Researcher: The target is an SH3b domain-containing protein from Cyanophyceae: MSDCNVRIVGRERGTRVNLRDGAGTEYSSPSYLLVGQYVNMLNNASGNRISREDSEGYTWYYVEYEPSATRGWLREDFIAPRCS

The starting binder is an antibody Fv: VH: EVQLVESGAEVKKPGASVKVSCKASGYTFTDYEIHWVRQAPGQRLEWMGWISAYRGDTKYSQKFQDRVTITRDTSASTAYMELSSLRSEDTAIYYCARKEDYSIDGDYYEVDDGLDYWGQGTLVTVSS VL: QSALTQPASVSGSPGQSITISCTGTSSDVGLEGDVSWFQQHPGKAPKLMLYDNSKRPSGVSSRFSGSKSGNTASLTISGLQAEDEADYYCSSDNPDREIVFGGGTKLTVL

Folding the sequences together gives this model.
Amino acid sequence: MSDCNVRIVGRERGTRVNLRDGAGTEYSSPSYLLVGQYVNMLNNASGNRISREDSEGYTWYYVEYEPSATRGWLREDFIAPRCS
Amino acid sequence: EVQLVESGAEVKKPGASVKVSCKASGYTFTDYEIHWVRQAPGQRLEWMGWISAYRGDTKYSQKFQDRVTITRDTSASTAYMELSSLRSEDTAIYYCARKEDYSIDGDYYEVDDGLDYWGQGTLVTVSS
Amino acid sequence: QSALTQPASVSGSPGQSITISCTGTSSDVGLEGDVSWFQQHPGKAPKLMLYDNSKRPSGVSSRFSGSKSGNTASLTISGLQAEDEADYYCSSDNPDREIVFGGGTKLTVL
């Protein structure tokens, strides 16, 4: 898969969103991002999108905020999918 | 009434460790982070780290990460900060303070408080 | 760990307004940062005066107001009173959930 840069959505611009260290709300949030910021969706070594399902059936993606190189997990509905 | 009560003053020799306690009352302990901040005589406030009372996860200042350990006991509503390998420049007042843990009840949040309640401070003196 | 930049001292007369600045990086103070202000009297723990750049906790006088422009936050104290004489610290809670304090400003009321 090619690079995928997506916008954080779901609330008003500037709203803080927890960036978690695992796929699910049970995981710690060592950092936050803001609604309206852009993140890169990361791929594994095989070129496939890194994703995991939580216990409620939601898909989470592993992302990177490029300006600080900060990585973490965001749930699928927190981002505006622009990539296939 | 929200209160954070810290343990009493300590005198230590270089190379020793100190463990300061911070007992919380008047609120739900597990809804908050406990932060530790120190102030050497005549110096600025210096952040050391925090612990989530809910999860027990921590974050440490890069300056202190090799020497500080922050823990908590939820049944006692108490947080602890241990600083090892003490030096004379560690002579300071050590404060605990609380801040709401926004990771517990959802993923989006707006800031609704700050470090609003502080302990009275614990003087740690490191001398030969 | 970096520090936020504050003036070392500021002074004013009773009834005047004064402003204390706090400058940092874009991540500490800019769009992403969560700036707080603390008042500290001698021998006392700091007291939270403002958080999230400009919000006042319950019980803090409306004479204390805050703003942020670019990478500089400001605390303004209007109607200056003798009891406002204290040290004032800014801090930021940045996106990595780390706190950075300013060096402090001594306010003298003359």
């Amino acid at each position: 898969m090619s690079d995928c840069n997506v916008r954080i959505v779901g609330r008003e611009r500037g709203t803080r969103v927890n960036l978690r260290d695992g796929a699910g709300t049970e995981y710690s949030s060592p950092s936050y991002l803001l609604v309206g910021q852009y993140v890169n969706m990361l791929n594994n070594a095989s070129g496939n999108r890194i994703s995991r399902e939580d216990s409620e059936g939601y898909t989470w993606y592993y992302v990177e905020y490029e300006p600080s190189a900060t990585r973490g997990w965001l749930r699928e509905d927190f981002i505006a999918p622009r990539c296939s | 009434e929200v209160q954070l009560v810290e343990s009493g003053a300590e005198v230590k020799k270089p190379g020793a460790s100190v463990k300061v306690s911070c007992k919380a009352s008047g609120y739900t302990f597990t809804d908050y982070e406990i932060h530790w901040v120190r102030q050497a005589p005549g110096q600025r406030l210096e952040w050391m780290g925090w612990i989530s009372a809910y999860r027990g996860d921590t974050k440490y200042s890069q300056k202190f990460q090799d020497r500080v350990t922050i823990t908590r006991d939820t049944s006692a509503s108490t947080a602890y900060m241990e600083l090892s390998s003490l030096r004379s420049e560690d002579t300071a007042i050590y404060y605990c303070a609380r801040k709401e843990d926004y990771s517990i009840d959802g993923d989006y949040y707006e800031v609704d408080d700050g470090l609003d309640y502080w302990g009275q401070g614990t003087l740690v003196t490191v001398s030969s | 760990q970096s520090a936020l930049t504050q003036p070392a001292s500021v002074s004013g007369s009773p009834g005047q307004s004064i402003t204390i600045s706090c400058t940092g990086t874009s991540s500490d103070v800019g769009l992403e940062g969560d700036v707080s202000w603390f008042q500290q009297h001698p021998g006392k723990a700091p007291k939270l005066m403002l958080y999230d750049n400009s919000k006042r906790p319950s019980g803090v006088s409306s004479r204390f107001s805050g703003s942020k422009s670019g990478n500089t936050a400001s605390l303004t104290i209007s109607g200056l009173q003798a009891e406002d004489e204290a040290d004032y610290y800014c801090s930021s809670d940045n996106p990595d959930r780390e706190i950075v304090f300013g060096g402090g400003t001594k306010l003298t009321v003359l």

Where do they meet?

Modeller: Heavy CDR3 runs along the target's R16–N18 strand, heavy CDR2 meets its T25–P30 loop, and light CDR3 sits against its Y32. All structures and binding outcomes here are computed, not measured. Numbering is sequential along each chain, not by an antibody scheme. Binder residues are marked heavy or light, and unmarked ones are the target's.

Researcher: How does heavy G106→V / light D52→Q fare?

Modeller: The heavy G106 backbone hydrogen-bonds to N18 and R20, and light D52 forms a salt bridge with R16. This candidate ranks far worse than the start, which remains the running best. Valine only grazes R20, and glutamine finds no lasting partner. Crowding of the loop and the lost charge pair could both contribute.

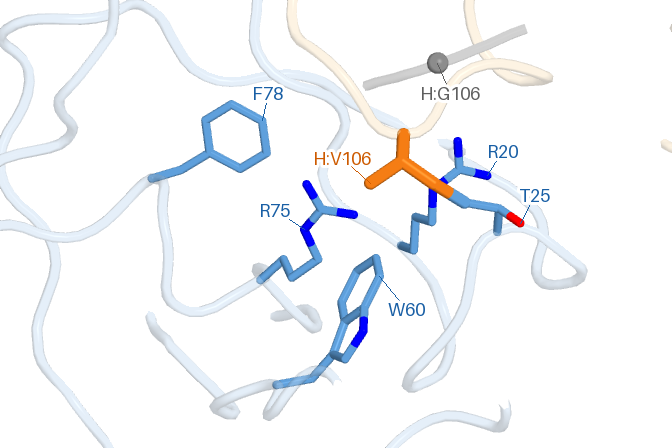
Heavy G106→V near target R20, W60 and F78, with the old side chain gray, the new one orange and target residues blue. In every panel, a dashed line is a polar contact in that particular model; the text goes by what most predictions agree on, which may be fewer bonds.

Researcher: What about heavy D107→Q / heavy Y108→D / light P95→F?

Modeller: Heavy D107 bonds to N18 and pairs with R20, heavy Y108 lies against R11, V35 and F78, and light P95 holds Y32. The set is predicted to boost binding and becomes the running best. Glutamine still bonds to N18 and R20 while adding V17 and W60, and aspartate forms a salt bridge with R11. Phenylalanine keeps the Y32 backbone bond and spreads over L33, L34, Q37 and Y65. Covering that largely hydrophobic patch may help, but no substitution can be credited alone.

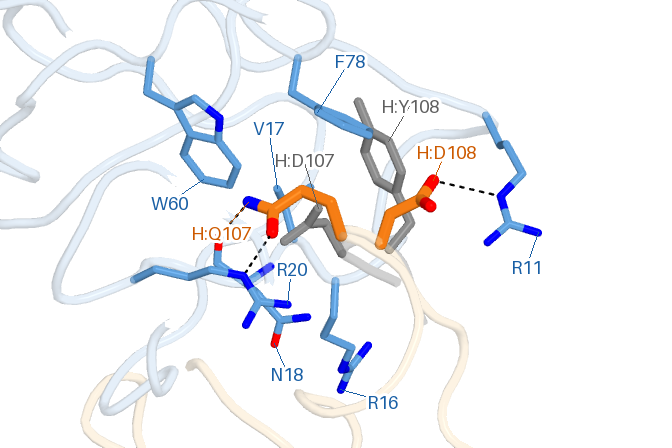
Heavy D107→Q / heavy Y108→D beside target R11, N18, R20 and W60.

Researcher: And heavy R55→Q / heavy K59→P / light F95→T?

Modeller: Heavy R55 bonds to the backbone of T25 and E26, heavy K59 to that of P30, and light F95 covers the Y32 patch. The candidate comes out far behind in the prediction. No reliable bound arrangement emerges, so loss of those anchors is only a possible cause.

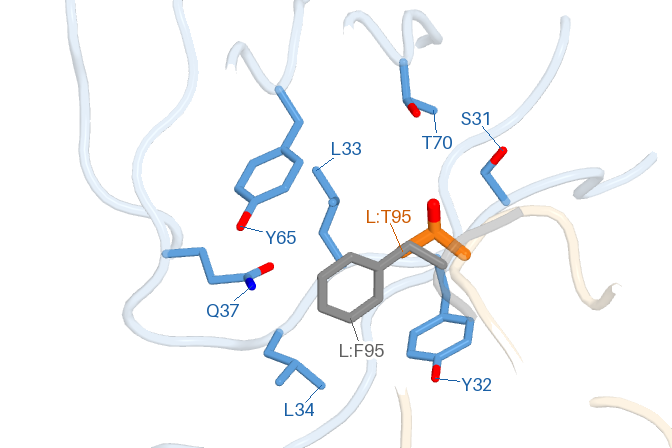
Light F95→T, overlaid on the earlier pose, near target Y32, L34 and Y65.

Researcher: What happens with heavy Y109→P / light D93→G?

Modeller: Heavy Y109 pairs backbone to backbone with R16, and light D93 rests against Y32. These substitutions are expected to hurt greatly. The antibody cannot be placed with confidence, but proline lacks an amide hydrogen and may disrupt the strand pairing.

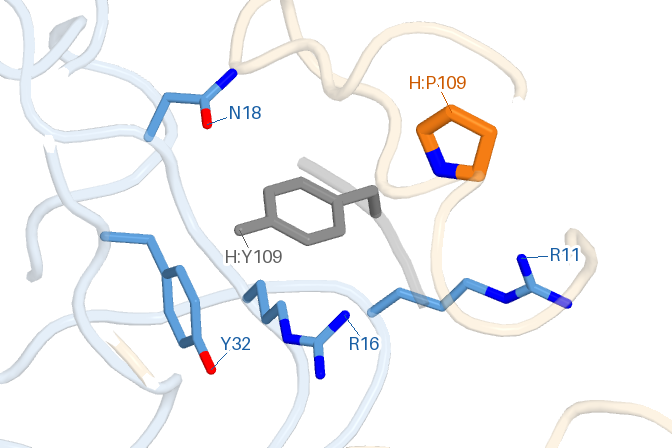
Heavy Y109→P beside target R16, N18 and Y32.

Researcher: And heavy R55→L / heavy K59→W / heavy V111→Q?

Modeller: Heavy R55 and heavy K59 hold the T25–P30 loop's backbone, while heavy V111 skims R16. This ranks far worse, again without a trustworthy pose. Leucine and tryptophan may be poor replacements for long, flexible hydrogen-bond donors.

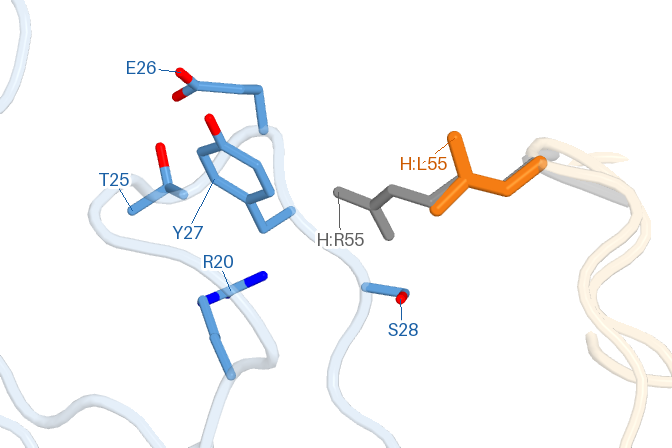
Heavy R55→L, overlaid on the earlier pose, near target T25, E26 and S28.

Researcher: What does light D93→E / light D96→N do?

Modeller: Light D93 touches Y32, and light D96 bonds to S31 and T70. The modelled interaction gets stronger, and both substitutions carry forward. Glutamate only brushes Y32 and asparagine keeps just the S31 bond, so the contacts don't explain the gain.

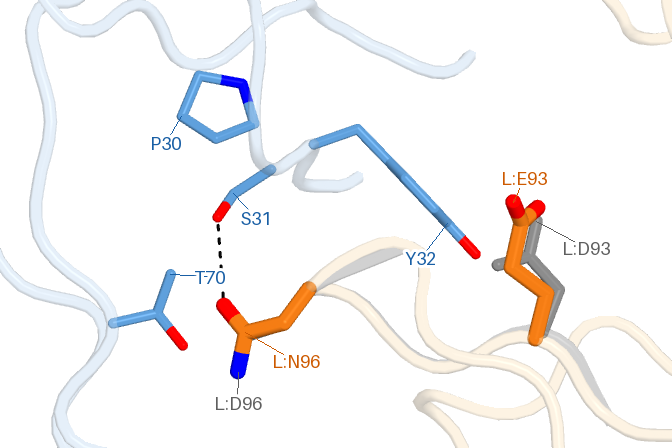
Light D93→E / light D96→N near target S31, Y32 and T70.

Researcher: How about heavy D108→E / light D34→A?

Modeller: Both aspartates form salt bridges, heavy D108 with R11 and light D34 with R16. The candidate comes out ahead in the prediction and becomes the running best. Glutamate lies against G10 and F78 and bonds to T15 and the R11 backbone. Alanine scarcely reaches R16 or Y32, and light R97 loses its bonds to N18 and S29. Glutamate's longer reach may outweigh the losses, though its effect isn't isolated.

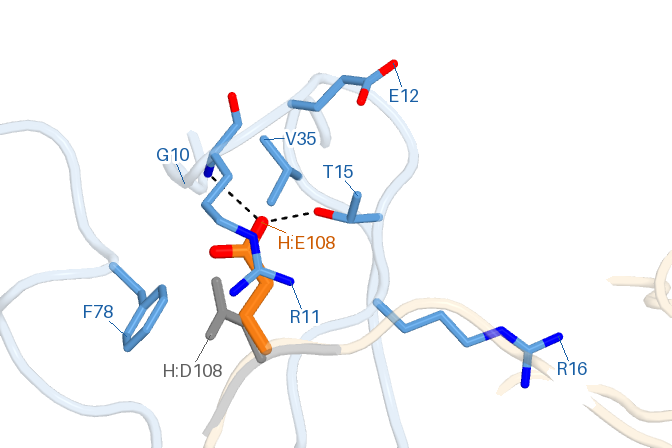
Heavy D108→E among target G10, R11, T15 and F78.

Researcher: And heavy G106→A / heavy E108→P / heavy Y109→W?

Modeller: The glycine bonds to N18 and R20, the glutamate to R11 and T15, and the tyrosine to the R16 backbone. This is predicted to diminish binding sharply. Tryptophan retains the R16 pairing, but alanine and proline lose their predecessors' bonds, and heavy Q107 loses its backbone pairing with N18. The loop probably no longer fits the strand.

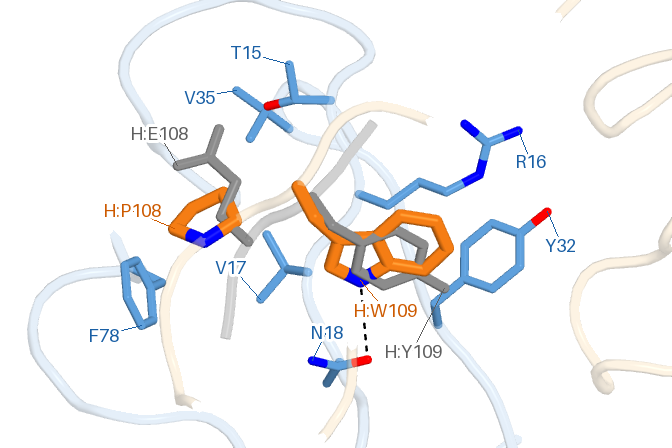
Heavy E108→P / heavy Y109→W along target R16, V17 and N18.

Researcher: What of heavy R55→K / heavy S103→D / heavy Q107→D?

Modeller: Heavy R55 holds T25 and E26. Heavy S103 and heavy Q107 bond to R20, the latter also touching V17 and W60. The candidate ranks worse. Both aspartates form salt bridges with R20, but the V17 and W60 contacts go, lysine drops the E26 bond, and light D52 loses its bridge to R16. Extra charge pairing apparently cannot make up for that.

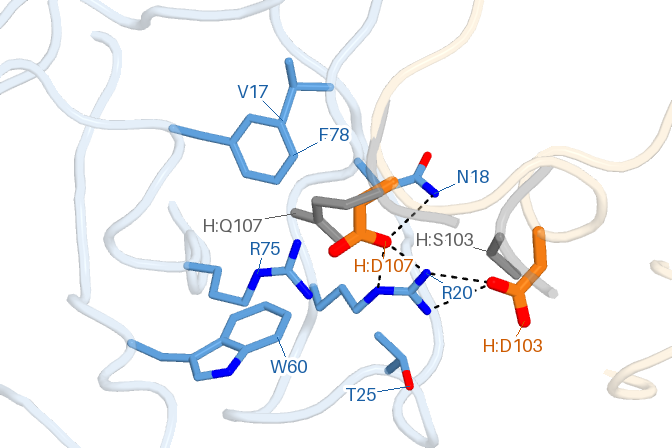
Heavy S103→D / heavy Q107→D near target N18, R20 and W60.

Researcher: And heavy Q107→D / heavy E108→L / light F95→L?

Modeller: Heavy Q107 pairs with the N18 backbone, heavy E108 holds R11 and T15, and light F95 spans the Y32 patch. The modelled interaction gets much weaker. Heavy L108 takes over the N18 pairing and moves toward R75, suggesting that the loop slips by a residue. Light L95 keeps Y32 and Y65 but misses L33, L34 and Q37.

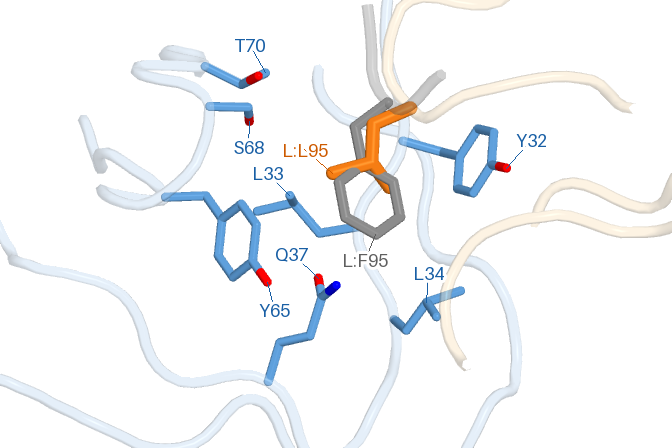
Light F95→L beside target Y32, L34 and Y65.

Researcher: How does light E32→R / light E93→M do?

Modeller: In the running best, light E32 bonds to S68, and light E93 now has a salt bridge with R16. The pair is expected to hurt badly. Arginine lies against L34 instead, and methionine only grazes Y32. Losing acidic groups facing an arginine-rich site is a plausible cause.

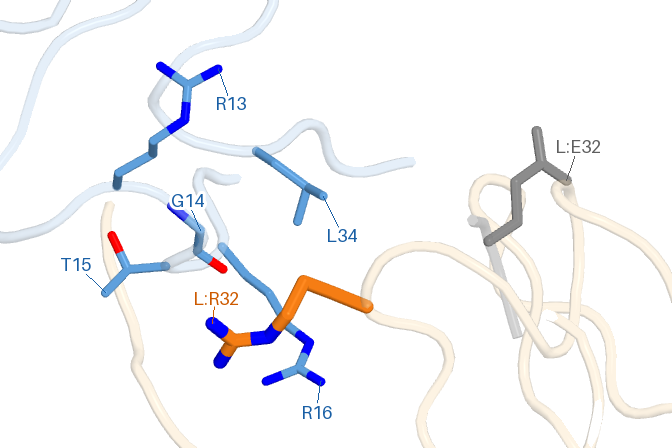
Light E32→R near target R13, R16 and L34, with the old binder overlaid on the new pose.

Researcher: What about heavy E108→L / heavy V111→S?

Modeller: Heavy E108 bonds to R11 and T15, and heavy V111 leans on R16. This comes out far behind in the prediction. Leucine again pairs with the N18 backbone, heavy G106 loses its bonds, and serine makes no stable contact. The repeated slip suggests that glutamate helps keep the loop aligned.

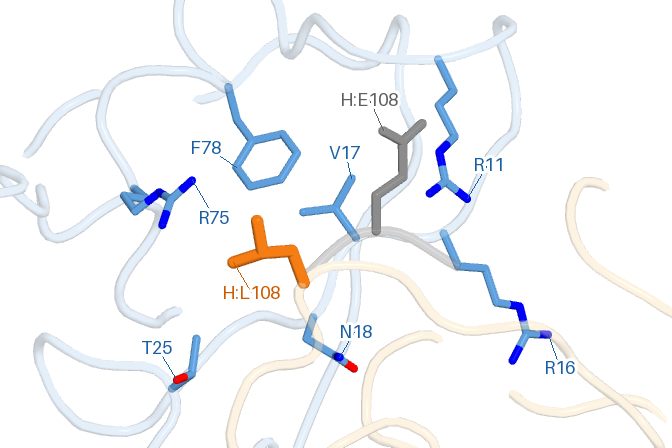
Heavy E108→L with target R11, N18, R75 and F78.

Researcher: And heavy S103→T / heavy E108→Y?

Modeller: Heavy S103 contacts R20 and S29, while heavy E108 sits among G10, R11, T15 and F78. The modelled interaction gets weaker. Threonine keeps serine's contacts, and tyrosine still bonds to R11 and T15. However, heavy Q107 fits less closely against V17 and N18, as does heavy Y109 against R16, perhaps because the ring displaces its neighbours.

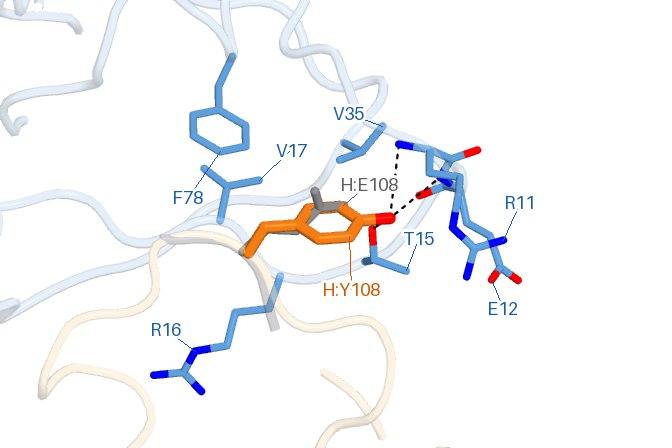
Heavy E108→Y near target R11, E12, T15 and V35.

Researcher: What comes of heavy D57→T / light L31→M?

Modeller: Heavy D57 rests on S28, and light L31 just reaches Y65. The candidate ranks about the same, so the running best stands. Threonine keeps S28, and methionine only brushes Q37 and Y65, consistent with both positions being peripheral.

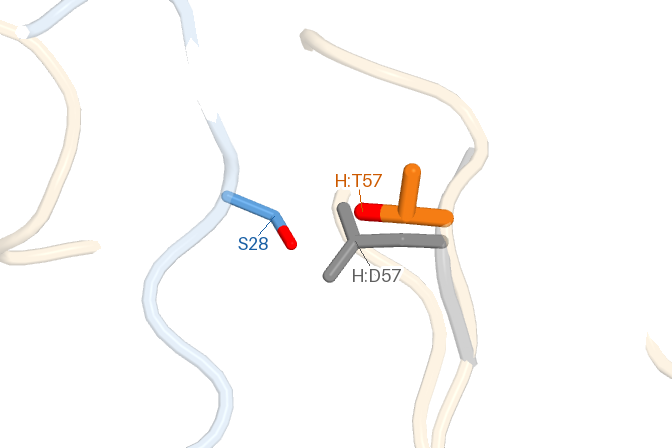
Heavy D57→T beside target S28.

Researcher: And heavy R55→K / heavy E108→L / light A34→P?

Modeller: Heavy R55 bonds to T25 and E26, heavy E108 to R11 and T15, and light A34 skims R16 and Y32. This is predicted to diminish binding greatly. Lysine keeps only the E26 bond, proline meets R16, and leucine again takes the N18 backbone pairing. That shift accompanies every candidate with heavy L108, making leucine a likely contributor.

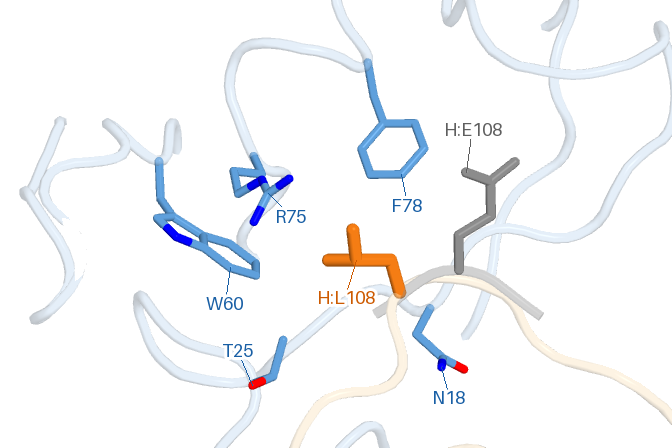
Heavy E108→L near target N18, T25, R75 and F78, with the old binder overlaid on the new pose.

Researcher: Which design is best overall?

Modeller: It carries heavy D107→Q / heavy Y108→E / light D34→A / light D93→E / light P95→F / light D96→N. It ranks far better than the start, with a confidently predicted interface: VH: EVQLVESGAEVKKPGASVKVSCKASGYTFTDYEIHWVRQAPGQRLEWMGWISAYRGDTKYSQKFQDRVTITRDTSASTAYMELSSLRSEDTAIYYCARKEDYSIDGQEYEVDDGLDYWGQGTLVTVSS VL: QSALTQPASVSGSPGQSITISCTGTSSDVGLEGAVSWFQQHPGKAPKLMLYDNSKRPSGVSSRFSGSKSGNTASLTISGLQAEDEADYYCSSENFNREIVFGGGTKLTVL

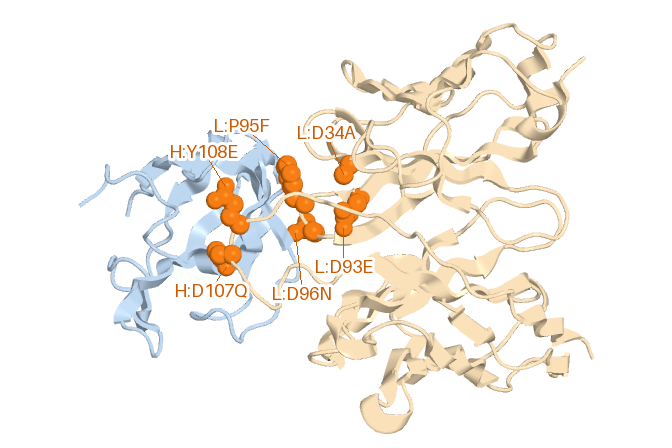
The whole final complex, with the target pale blue, the binder pale orange and side chains that differ from the start as orange spheres.

Researcher: What does this target want from a binder?

Modeller: The predictions favor a heavy CDR3 aligned with the target's strand, with heavy Q107 and heavy Y109 pairing with the backbones of N18 and R16. They favor glycine at heavy 106, glutamine reaching V17 and W60 at heavy 107, and a flexible polar glutamate at heavy 108 for R11 and T15.

Around that core, they favor an aromatic ring at light 95 over the Y32 patch, acids at light 52 and light 93 facing R16, and long hydrogen-bond donors at heavy 55 and heavy 59 for the T25–P30 backbone.

They disfavor proline in the paired stretch, leucine at heavy 108, removing the acids at light 32, light 52 or light 93, and trading close fit for salt bridges to R20. Because every candidate combines substitutions, each preference for a single position remains an inference.